Interviewer: The target is a ChsH2 rubredoxin-like zinc ribbon domain-containing protein from Sulfolobaceae: MDGTPLKEEDLKKVNTIVYKPNAKYAYSAGQAYSKFLLGLKEKKIIGRKCNKCGRVYVPPRMYCDDCFRPTDEWVEVKDEGIVETVVASFISWTREKIEKPEIVGVIRLFPSRDKDWVFPGLFHRICADFEDVKNMSLFGKKVKAVWREERVGSINDIECFKVIE

The starting binder is an antibody Fv: VH: QVQLVESGGGVVQPGRSLRLSCAASGFTVSSYHMHWVRQAPGKGLEWVAVIFKVLGFTYYTDSVKGRFTISRDNSKNTLYLQMNTLRAEDTAVYYCARLAEARPPGGATYMDVWGKGTTVTVSS VL: DIQMTQSPSSLSASVGDRVTITCRASQSIYAALNWYQQKPGKAPKLLIYAADELQSGVPSRFSGSGSGTDFTLTISSLQPEDFATYYCQQSLTYPYTFGGGTKVEIK

Here is the predicted structure of the unmutated complex.
Amino acid sequence: MDGTPLKEEDLKKVNTIVYKPNAKYAYSAGQAYSKFLLGLKEKKIIGRKCNKCGRVYVPPRMYCDDCFRPTDEWVEVKDEGIVETVVASFISWTREKIEKPEIVGVIRLFPSRDKDWVFPGLFHRICADFEDVKNMSLFGKKVKAVWREERVGSINDIECFKVIE
Amino acid sequence: QVQLVESGGGVVQPGRSLRLSCAASGFTVSSYHMHWVRQAPGKGLEWVAVIFKVLGFTYYTDSVKGRFTISRDNSKNTLYLQMNTLRAEDTAVYYCARLAEARPPGGATYMDVWGKGTTVTVSS
Amino acid sequence: DIQMTQSPSSLSASVGDRVTITCRASQSIYAALNWYQQKPGKAPKLLIYAADELQSGVPSRFSGSGSGTDFTLTISSLQPEDFATYYCQQSLTYPYTFGGGTKVEIK
Repeated sequence: MDGTPLKEEDLKKVNTIVYKPNAKYAYSAGQAYSKFLLGLKEKKIIGRKCNKCGRVYVPPRMYCDDCFRPTDEWVEVKDEGIVETVVASFISWTREKIEKPEIVGVIRLFPSRDKDWVFPGLFHRICADFEDVKNMSLFGKKVKAVWREERVGSINDIECFKVIE
Repeated sequence: QVQLVESGGGVVQPGRSLRLSCAASGFTVSSYHMHWVRQAPGKGLEWVAVIFKVLGFTYYTDSVKGRFTISRDNSKNTLYLQMNTLRAEDTAVYYCARLAEARPPGGATYMDVWGKGTTVTVSS
Repeated sequence: DIQMTQSPSSLSASVGDRVTITCRASQSIYAALNWYQQKPGKAPKLLIYAADELQSGVPSRFSGSGSGTDFTLTISSLQPEDFATYYCQQSLTYPYTFGGGTKVEIK
């Protein structure tokens, strides 16, 4: 049982993202996700703002579930943020040593306009050791994206988020 | 209607322990991030610890990490601060506070409800 | 950690005066700045959140402004019940941190 990955149920326990189903508008996500990926290629994190409630959706959404209306404008957000959730994932190997667990979480990114506020944030790898998760030391920490030099329009254009203070 | 009441303060010698309680009424304690904030005599406010809503993750200021433990008992709707290995510099009034969000989830946060405080004096 | 520097540490003013208190963060905290009022022997009371949003029940003579690193609390016409100590507090990152406080005294 050594190195058994966390169950999907355990990941749900640490997830702070609130999901409100809206089947009518759930999947204009293709347009928004394409814009988001193109932003990553340009070393930018793009969100979509609802001007009624002031939320900047990251990842971007074309519809505001809280105001029941389309979102209004594309906005860039910072590549820095706060660790809001953390999960450790282990990989069991039948013939290899157990590698260090992968640390992932939700990063609530900082807005570019001071009065905007970002929701829910990016689910992504965090550059951290399992001891940091075990000690609860990552929650609320400030992190910054570590960008790949060659970007292709993929979530992996960011290698991880690293604690900066 | 919404109220926080701390208790468990007292005078203790350095190296001893105390457990503070914060009884909540008018709301469910596990539905909010709950905080401890302290104030040494004649000094300003210092943030001490948080227990996060729902899953109960915690964070502490460096000066108390490893010595203090924040916890809650949902059946009693009560927040706790277990303070071990007390030092003279831990002498303060201890407040519990509720963290609110504007436009939840994800809006601005602020401490909208505070308890009356309980006094801890650590002296030889 | 984000340090909050509050000034002045104290001031004396008369009823009716305009009072201005400043707060500076060691790095940008965007608009994640709250103001609290504390009277002797009492718990702090929230006045302003998100730099400039007035809490329900707080008189309109209180206002906040600023973003980034520089913030201001203003009392447009000081009243007798406003003699207290005021604290700014950043809510961007843990650990949350408070300014050193500004004691407003009657002259």

Where do they meet?

Designer: Numbering each chain sequentially, heavy-chain CDR-H2 lies against target M136, F139 and K141, while CDR-H3 reaches target C53, R55, W117 and F119. The light chain covers target residues including I82, F110, D114 and K115. None of these antibodies has been made or assayed, so every structure and outcome is a prediction.

Interviewer: What comes of heavy-chain L55R/Y59H/R103G with light-chain L92I?

Designer: It is far inferior to the start by the score. Heavy-chain Y59 originally hydrogen-bonds to target K141, and heavy-chain R103 rests against target C53 and W117. Glycine removes that arginine's side chain and may loosen CDR-H3, but the variant cannot be placed reliably, so its contacts are unknown.

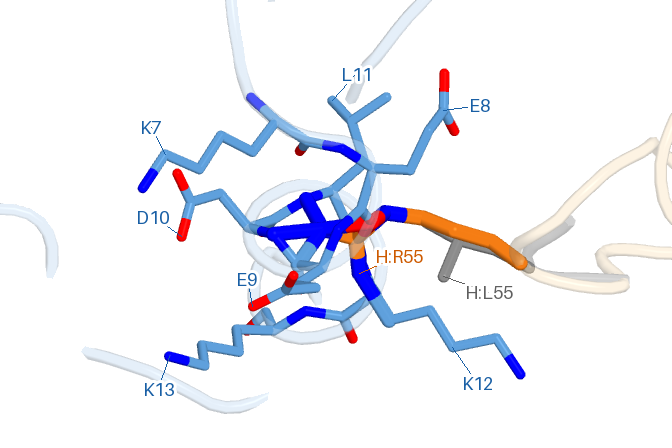
Heavy-chain L55R near target K7 through K13, with the old side chain gray, the new one orange and the target blue. Each close-up shows one of several predicted models, with close polar atoms joined by dashes; the text counts only contacts that most of the models share.

Interviewer: And heavy-chain G106A with light-chain Y30M?

Designer: By the score, far inferior to the start. Heavy-chain G106 grazes target W117 and its neighbours, while light-chain Y30, in CDR-L1, leans on target F110 and D114. No dependable binding mode emerges; a stiffer loop or the missing ring could be responsible.

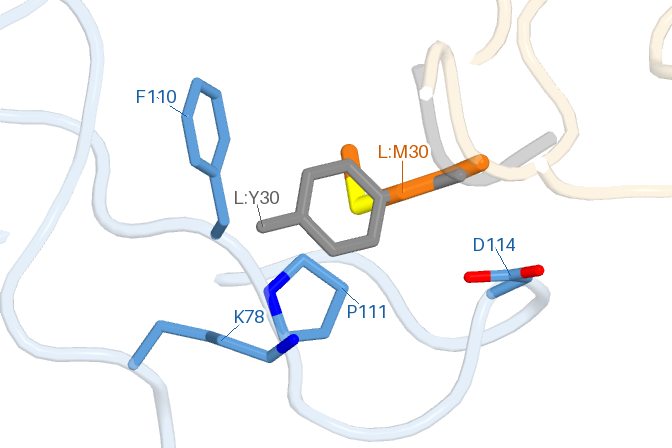
Light-chain Y30M beside target K78, F110, P111 and D114.

Interviewer: How about heavy-chain L55E/F57Y/G107L with light-chain Y30W?

Designer: The start is far superior by the score. Heavy-chain F57, against target M136 and F139, gains a hydroxyl, while heavy-chain G107, skimming target W117, and light-chain Y30 both grow. Crowding is plausible, though the new arrangement is uncertain.

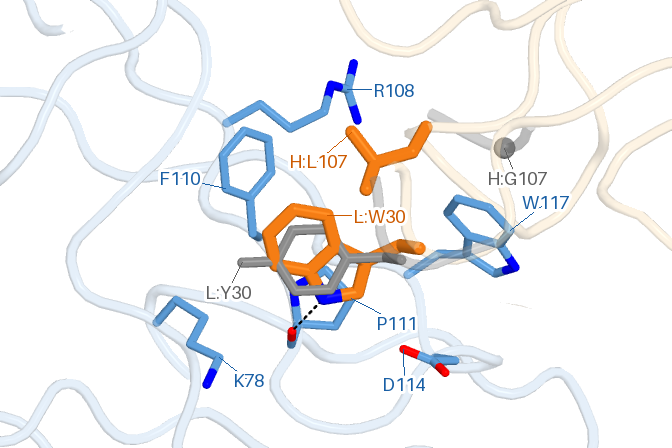
Light-chain Y30W and heavy-chain G107L with target R108, F110, D114 and W117.

Interviewer: What does heavy-chain F57T/Y59F/R103G with light-chain Y30R do?

Designer: It comes out far inferior to the start by the score. Two contacting rings disappear, along with the hydroxyl available to target K141 and the CDR-H3 arginine. These losses cannot be separated, and no trustworthy structure shows what replaces them.

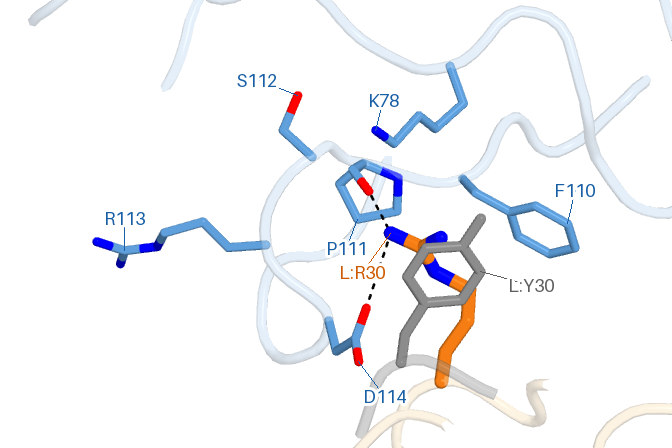
Light-chain Y30R near target K78 and F110 through D114.

Interviewer: And heavy-chain F57I with light-chain Y30A/L92I/T93L?

Designer: Again far inferior by the score. In the start, light-chain L92 and T93, in CDR-L3, touch target F110 and I82 respectively. Changing both light-chain residues that meet target F110 may uncover its hydrophobic ring, but the variant's placement is unresolved.

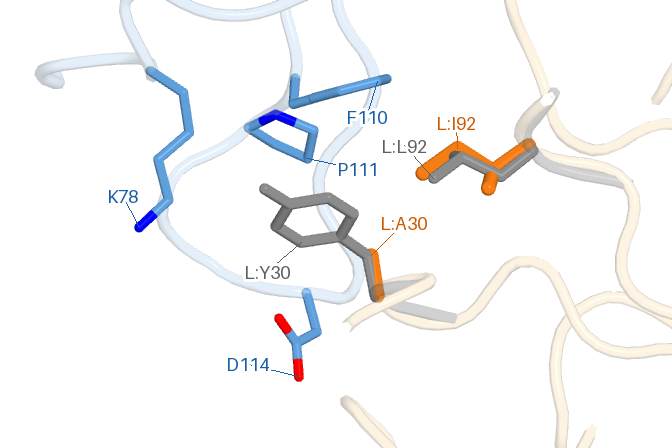
Light-chain Y30A/L92I laid onto the starting pose, with target K78, F110, P111 and D114.

Interviewer: What about heavy-chain L55M/P105E/G107V with light-chain Y30D?

Designer: Against the start, it is far inferior by the score. Heavy-chain P105 originally sits on target F119. Glutamate there brings charge to a nonpolar contact, and light-chain D30 might repel target D114. Both are inferences, as the new contacts are undetermined.

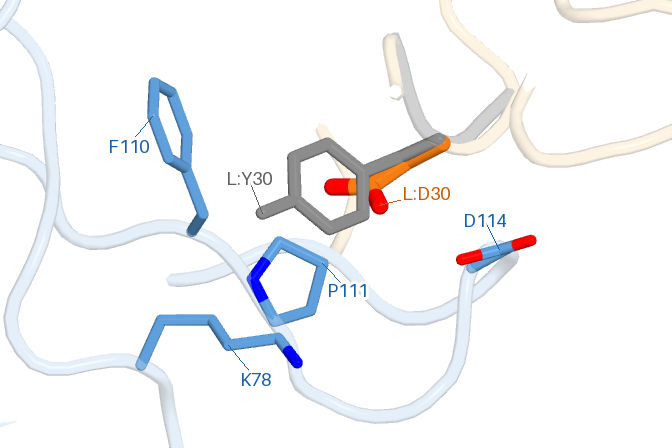
Light-chain Y30D laid onto the starting pose, beside target F110, P111 and D114.

Interviewer: How does heavy-chain L55F/F57I/G107L with light-chain Y30L fare?

Designer: This round is also far inferior to the start by the score. Branched side chains replace the rings facing target F139 and F110, and no convincing complex results. All four replacements are hydrophobic, which suggests that greasiness without a matching shape is insufficient.

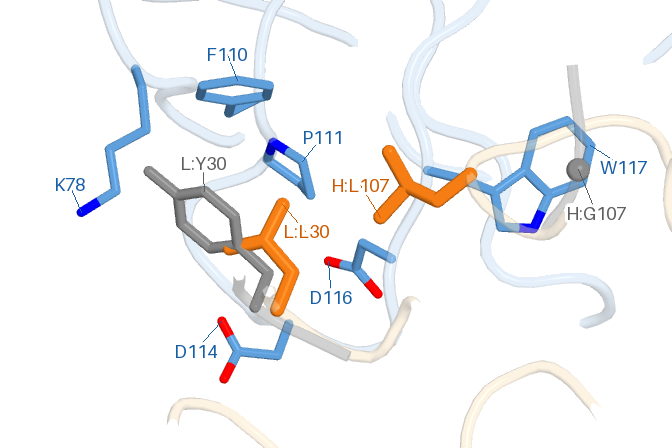
Light-chain Y30L and heavy-chain G107L with target F110, D114, D116 and W117.

Interviewer: And light-chain Y30F/D52R?

Designer: Far inferior to the start by the score. Light-chain D52, in CDR-L2, forms a salt bridge with target K115, so arginine could turn attraction into repulsion. That is chemically more drastic than removing the tyrosine's hydroxyl, but neither mutation is isolated and the modelled geometry is unreliable.

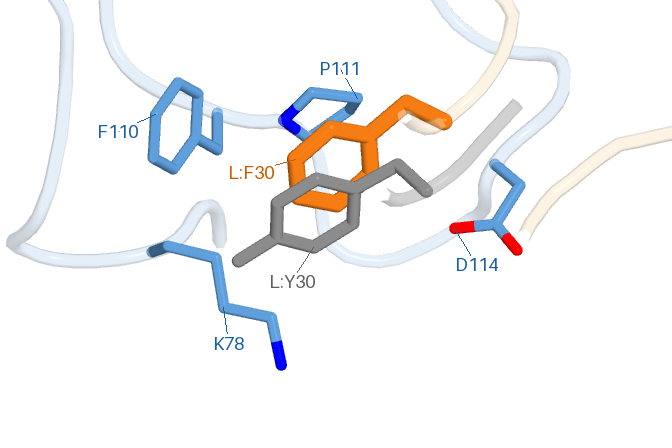
Light-chain Y30F beside target K78, F110, P111 and D114.

Interviewer: What happens with heavy-chain F57Y/R103N?

Designer: It is inferior to the start by the score, though less severely. Tyrosine adds polarity where phenylalanine meets target M136 and F139, and asparagine may be too short to span target C53 and W117. Where either ends up is unclear.

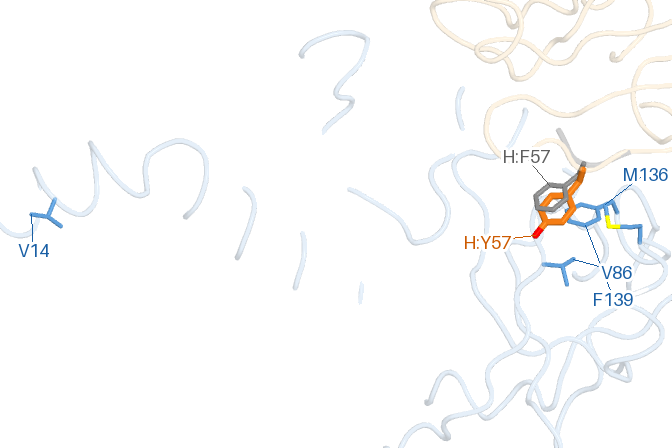
Heavy-chain F57Y with target V14, V86, M136 and F139.

Interviewer: And heavy-chain Y59I/R103A with light-chain D52E/L92V?

Designer: The start remains superior by the score. The conservative light-chain mutations keep the salt bridge to target K115 and the contact with target F110. However, heavy-chain I59 gives up target K141 and only brushes target F139, while heavy-chain A103 has no lasting partner. Contacts with target F119 and G140 also vanish. The heavy-chain mutations seem the likelier cost.

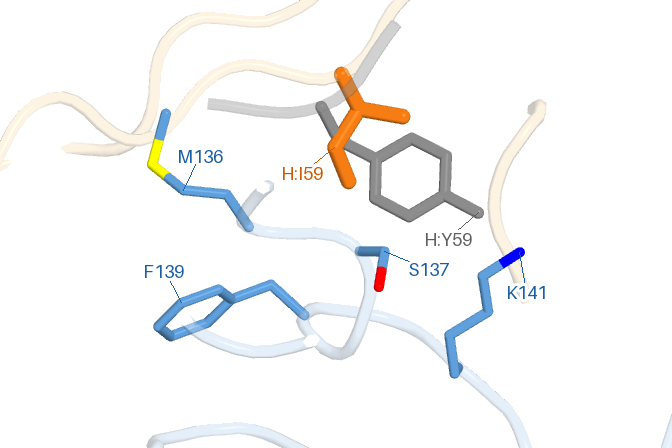
Heavy-chain Y59I near target M136, S137, F139 and K141.

Interviewer: What about heavy-chain F52M/F57W/M111L with light-chain Y30F?

Designer: It is superior to the start by the score, and all four mutations carry forward in the best design so far. Heavy-chain M52 reaches target F139, where phenylalanine has no stable contact, perhaps because methionine bends more readily. Heavy-chain W57 meets target V133 instead of M136 and F139. Light-chain F30 keeps target F110 and D114 and adds P111. Heavy-chain position 111 still has no regular contact, and heavy-chain R103 leaves target W117. No single mutation can take the credit.

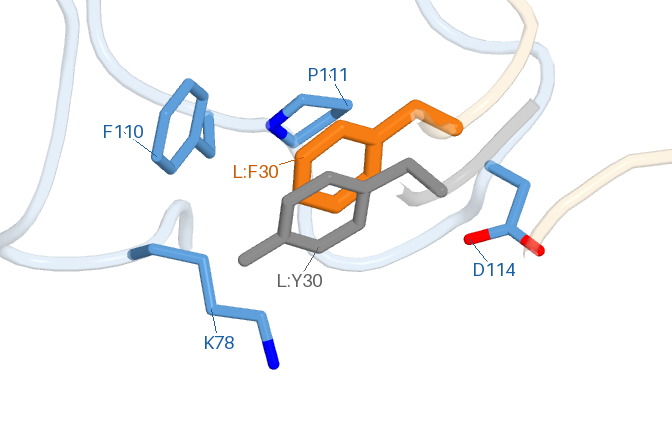
Light-chain Y30F with target K78, F110, P111 and D114.

Interviewer: How does heavy-chain Y59N with light-chain Y96V compare with that?

Designer: By the score it is superior, so both join the best design so far. Heavy-chain N59 trades tyrosine's contacts with target K141 for a hydrogen bond to the backbone of target F139. Heavy-chain V50 now touches that same residue, and heavy-chain W57 hydrogen-bonds to the backbone of target V86. Smaller side chains may let CDR-H2 settle closer. Light-chain position 96 makes no consistent contact before or after, so any effect is probably indirect.

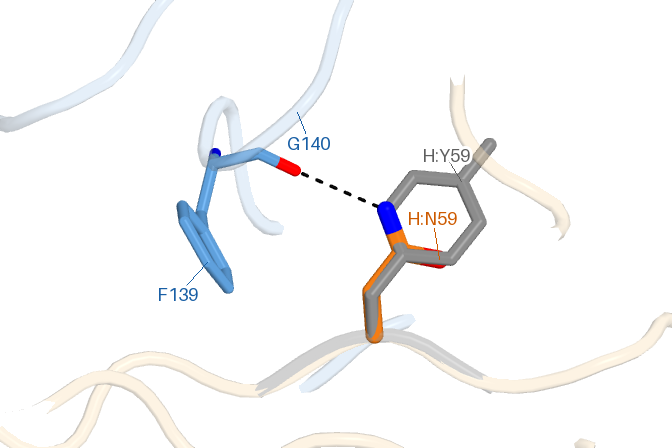
Heavy-chain Y59N by target F139 and G140, with the old binder laid onto the new pose.

Interviewer: And heavy-chain W57P with light-chain F30Y?

Designer: That is far inferior by the score to the best design so far. Proline still touches target F139 but, lacking the indole and its NH, loses target V86. The antibody shifts: heavy-chain H33 and V50 leave target F139, and heavy-chain E101 loses its salt bridge to target R108. Light-chain Y30 keeps phenylalanine's partners, making proline the likelier cause.

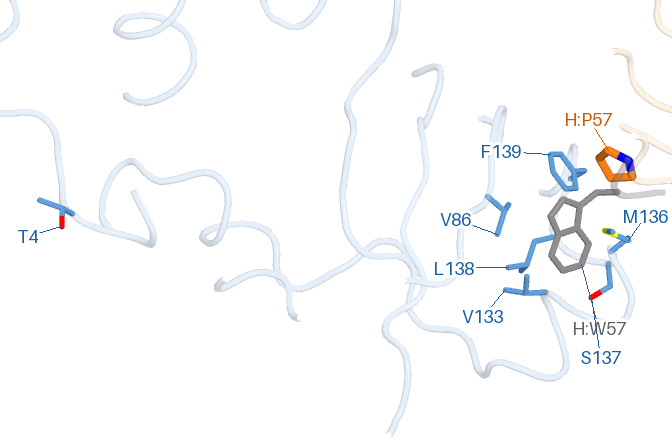
Heavy-chain W57P among target V86, V133, M136 and F139.

Interviewer: What of heavy-chain R103M/G106W/A108L with light-chain L92W?

Designer: The best design so far is far superior by the score. In it, heavy-chain R103 pairs with target D66, despite lying near the positive target R55. Heavy-chain G106 and A108 adjoin target W117, and light-chain L92 meets target F110. Methionine cannot form that salt bridge, and three larger side chains may not fit, although no credible structure confirms this.

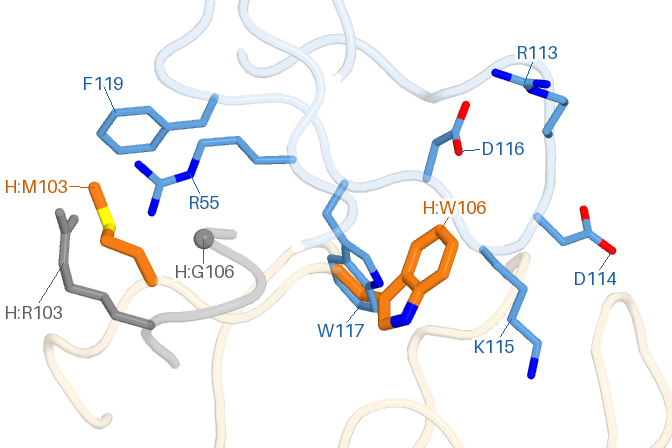
Heavy-chain R103M/G106W laid onto the earlier pose, with target R55, D114, W117 and F119.

Interviewer: And heavy-chain H33N/T58L?

Designer: Far inferior by the score to the best design so far. Heavy-chain H33, in CDR-H1, lies against target F139, and asparagine may cover it less well. Heavy-chain T58 bonds to target S137 through its backbone, which leucine could also do, so that contact offers no clear explanation. The variant's position is uncertain.

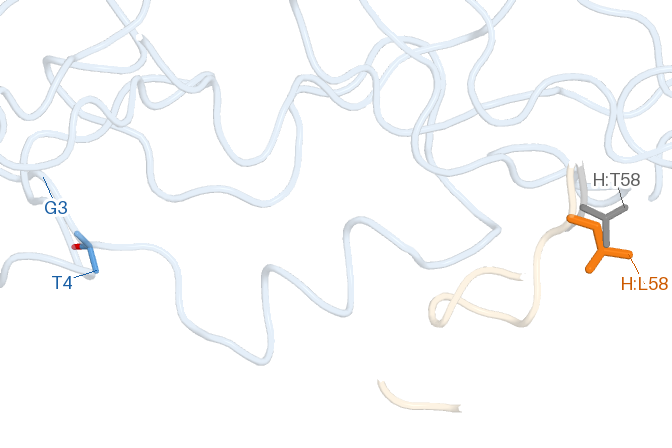
Heavy-chain T58L near target G3 and T4.

Interviewer: Which design is best overall?

Designer: The one with heavy-chain F52M/F57W/Y59N/M111L and light-chain Y30F/Y96V. It is far superior to the start by the score, with moderate confidence in its predicted interface: VH: QVQLVESGGGVVQPGRSLRLSCAASGFTVSSYHMHWVRQAPGKGLEWVAVIMKVLGWTNYTDSVKGRFTISRDNSKNTLYLQMNTLRAEDTAVYYCARLAEARPPGGATYLDVWGKGTTVTVSS VL: DIQMTQSPSSLSASVGDRVTITCRASQSIFAALNWYQQKPGKAPKLLIYAADELQSGVPSRFSGSGSGTDFTLTISSLQPEDFATYYCQQSLTYPVTFGGGTKVEIK

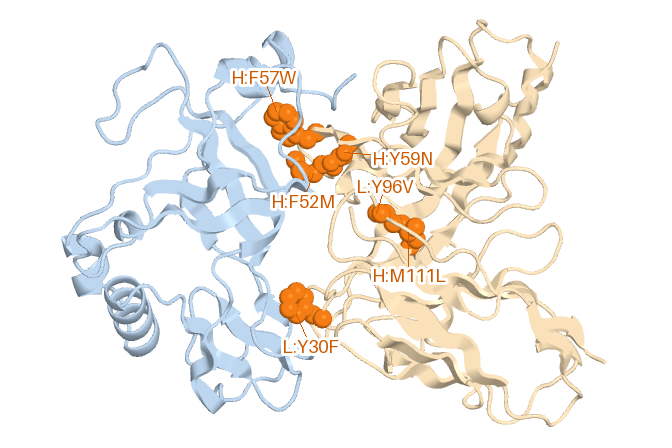
The whole final complex, target pale blue and binder pale orange, with side chains that differ from the start as orange spheres.

Interviewer: What does this target want from a binder?

Designer: The predictions favor surrounding target F139 with rings and nonpolar side chains: heavy-chain H33, V50, M52 and W57, plus light-chain Y94. They also favor hydrogen bonds to the target backbone from heavy-chain W57 and N59. Light-chain F30 and L92 give target F110 hydrophobic cover, while compact heavy-chain P105 and A108 meet target W117. Complementary charges pair light-chain D52 with target K115, heavy-chain E101 with target R108, and heavy-chain R103 with target D66.

The predictions disfavor combinations that enlarge heavy-chain positions 106 to 108, replace heavy-chain R103, reverse the charge at light-chain 52, or remove the aromatic rings at light-chain 30 and heavy-chain 33 or 57. Every round changes several residues, so each preference remains an inference.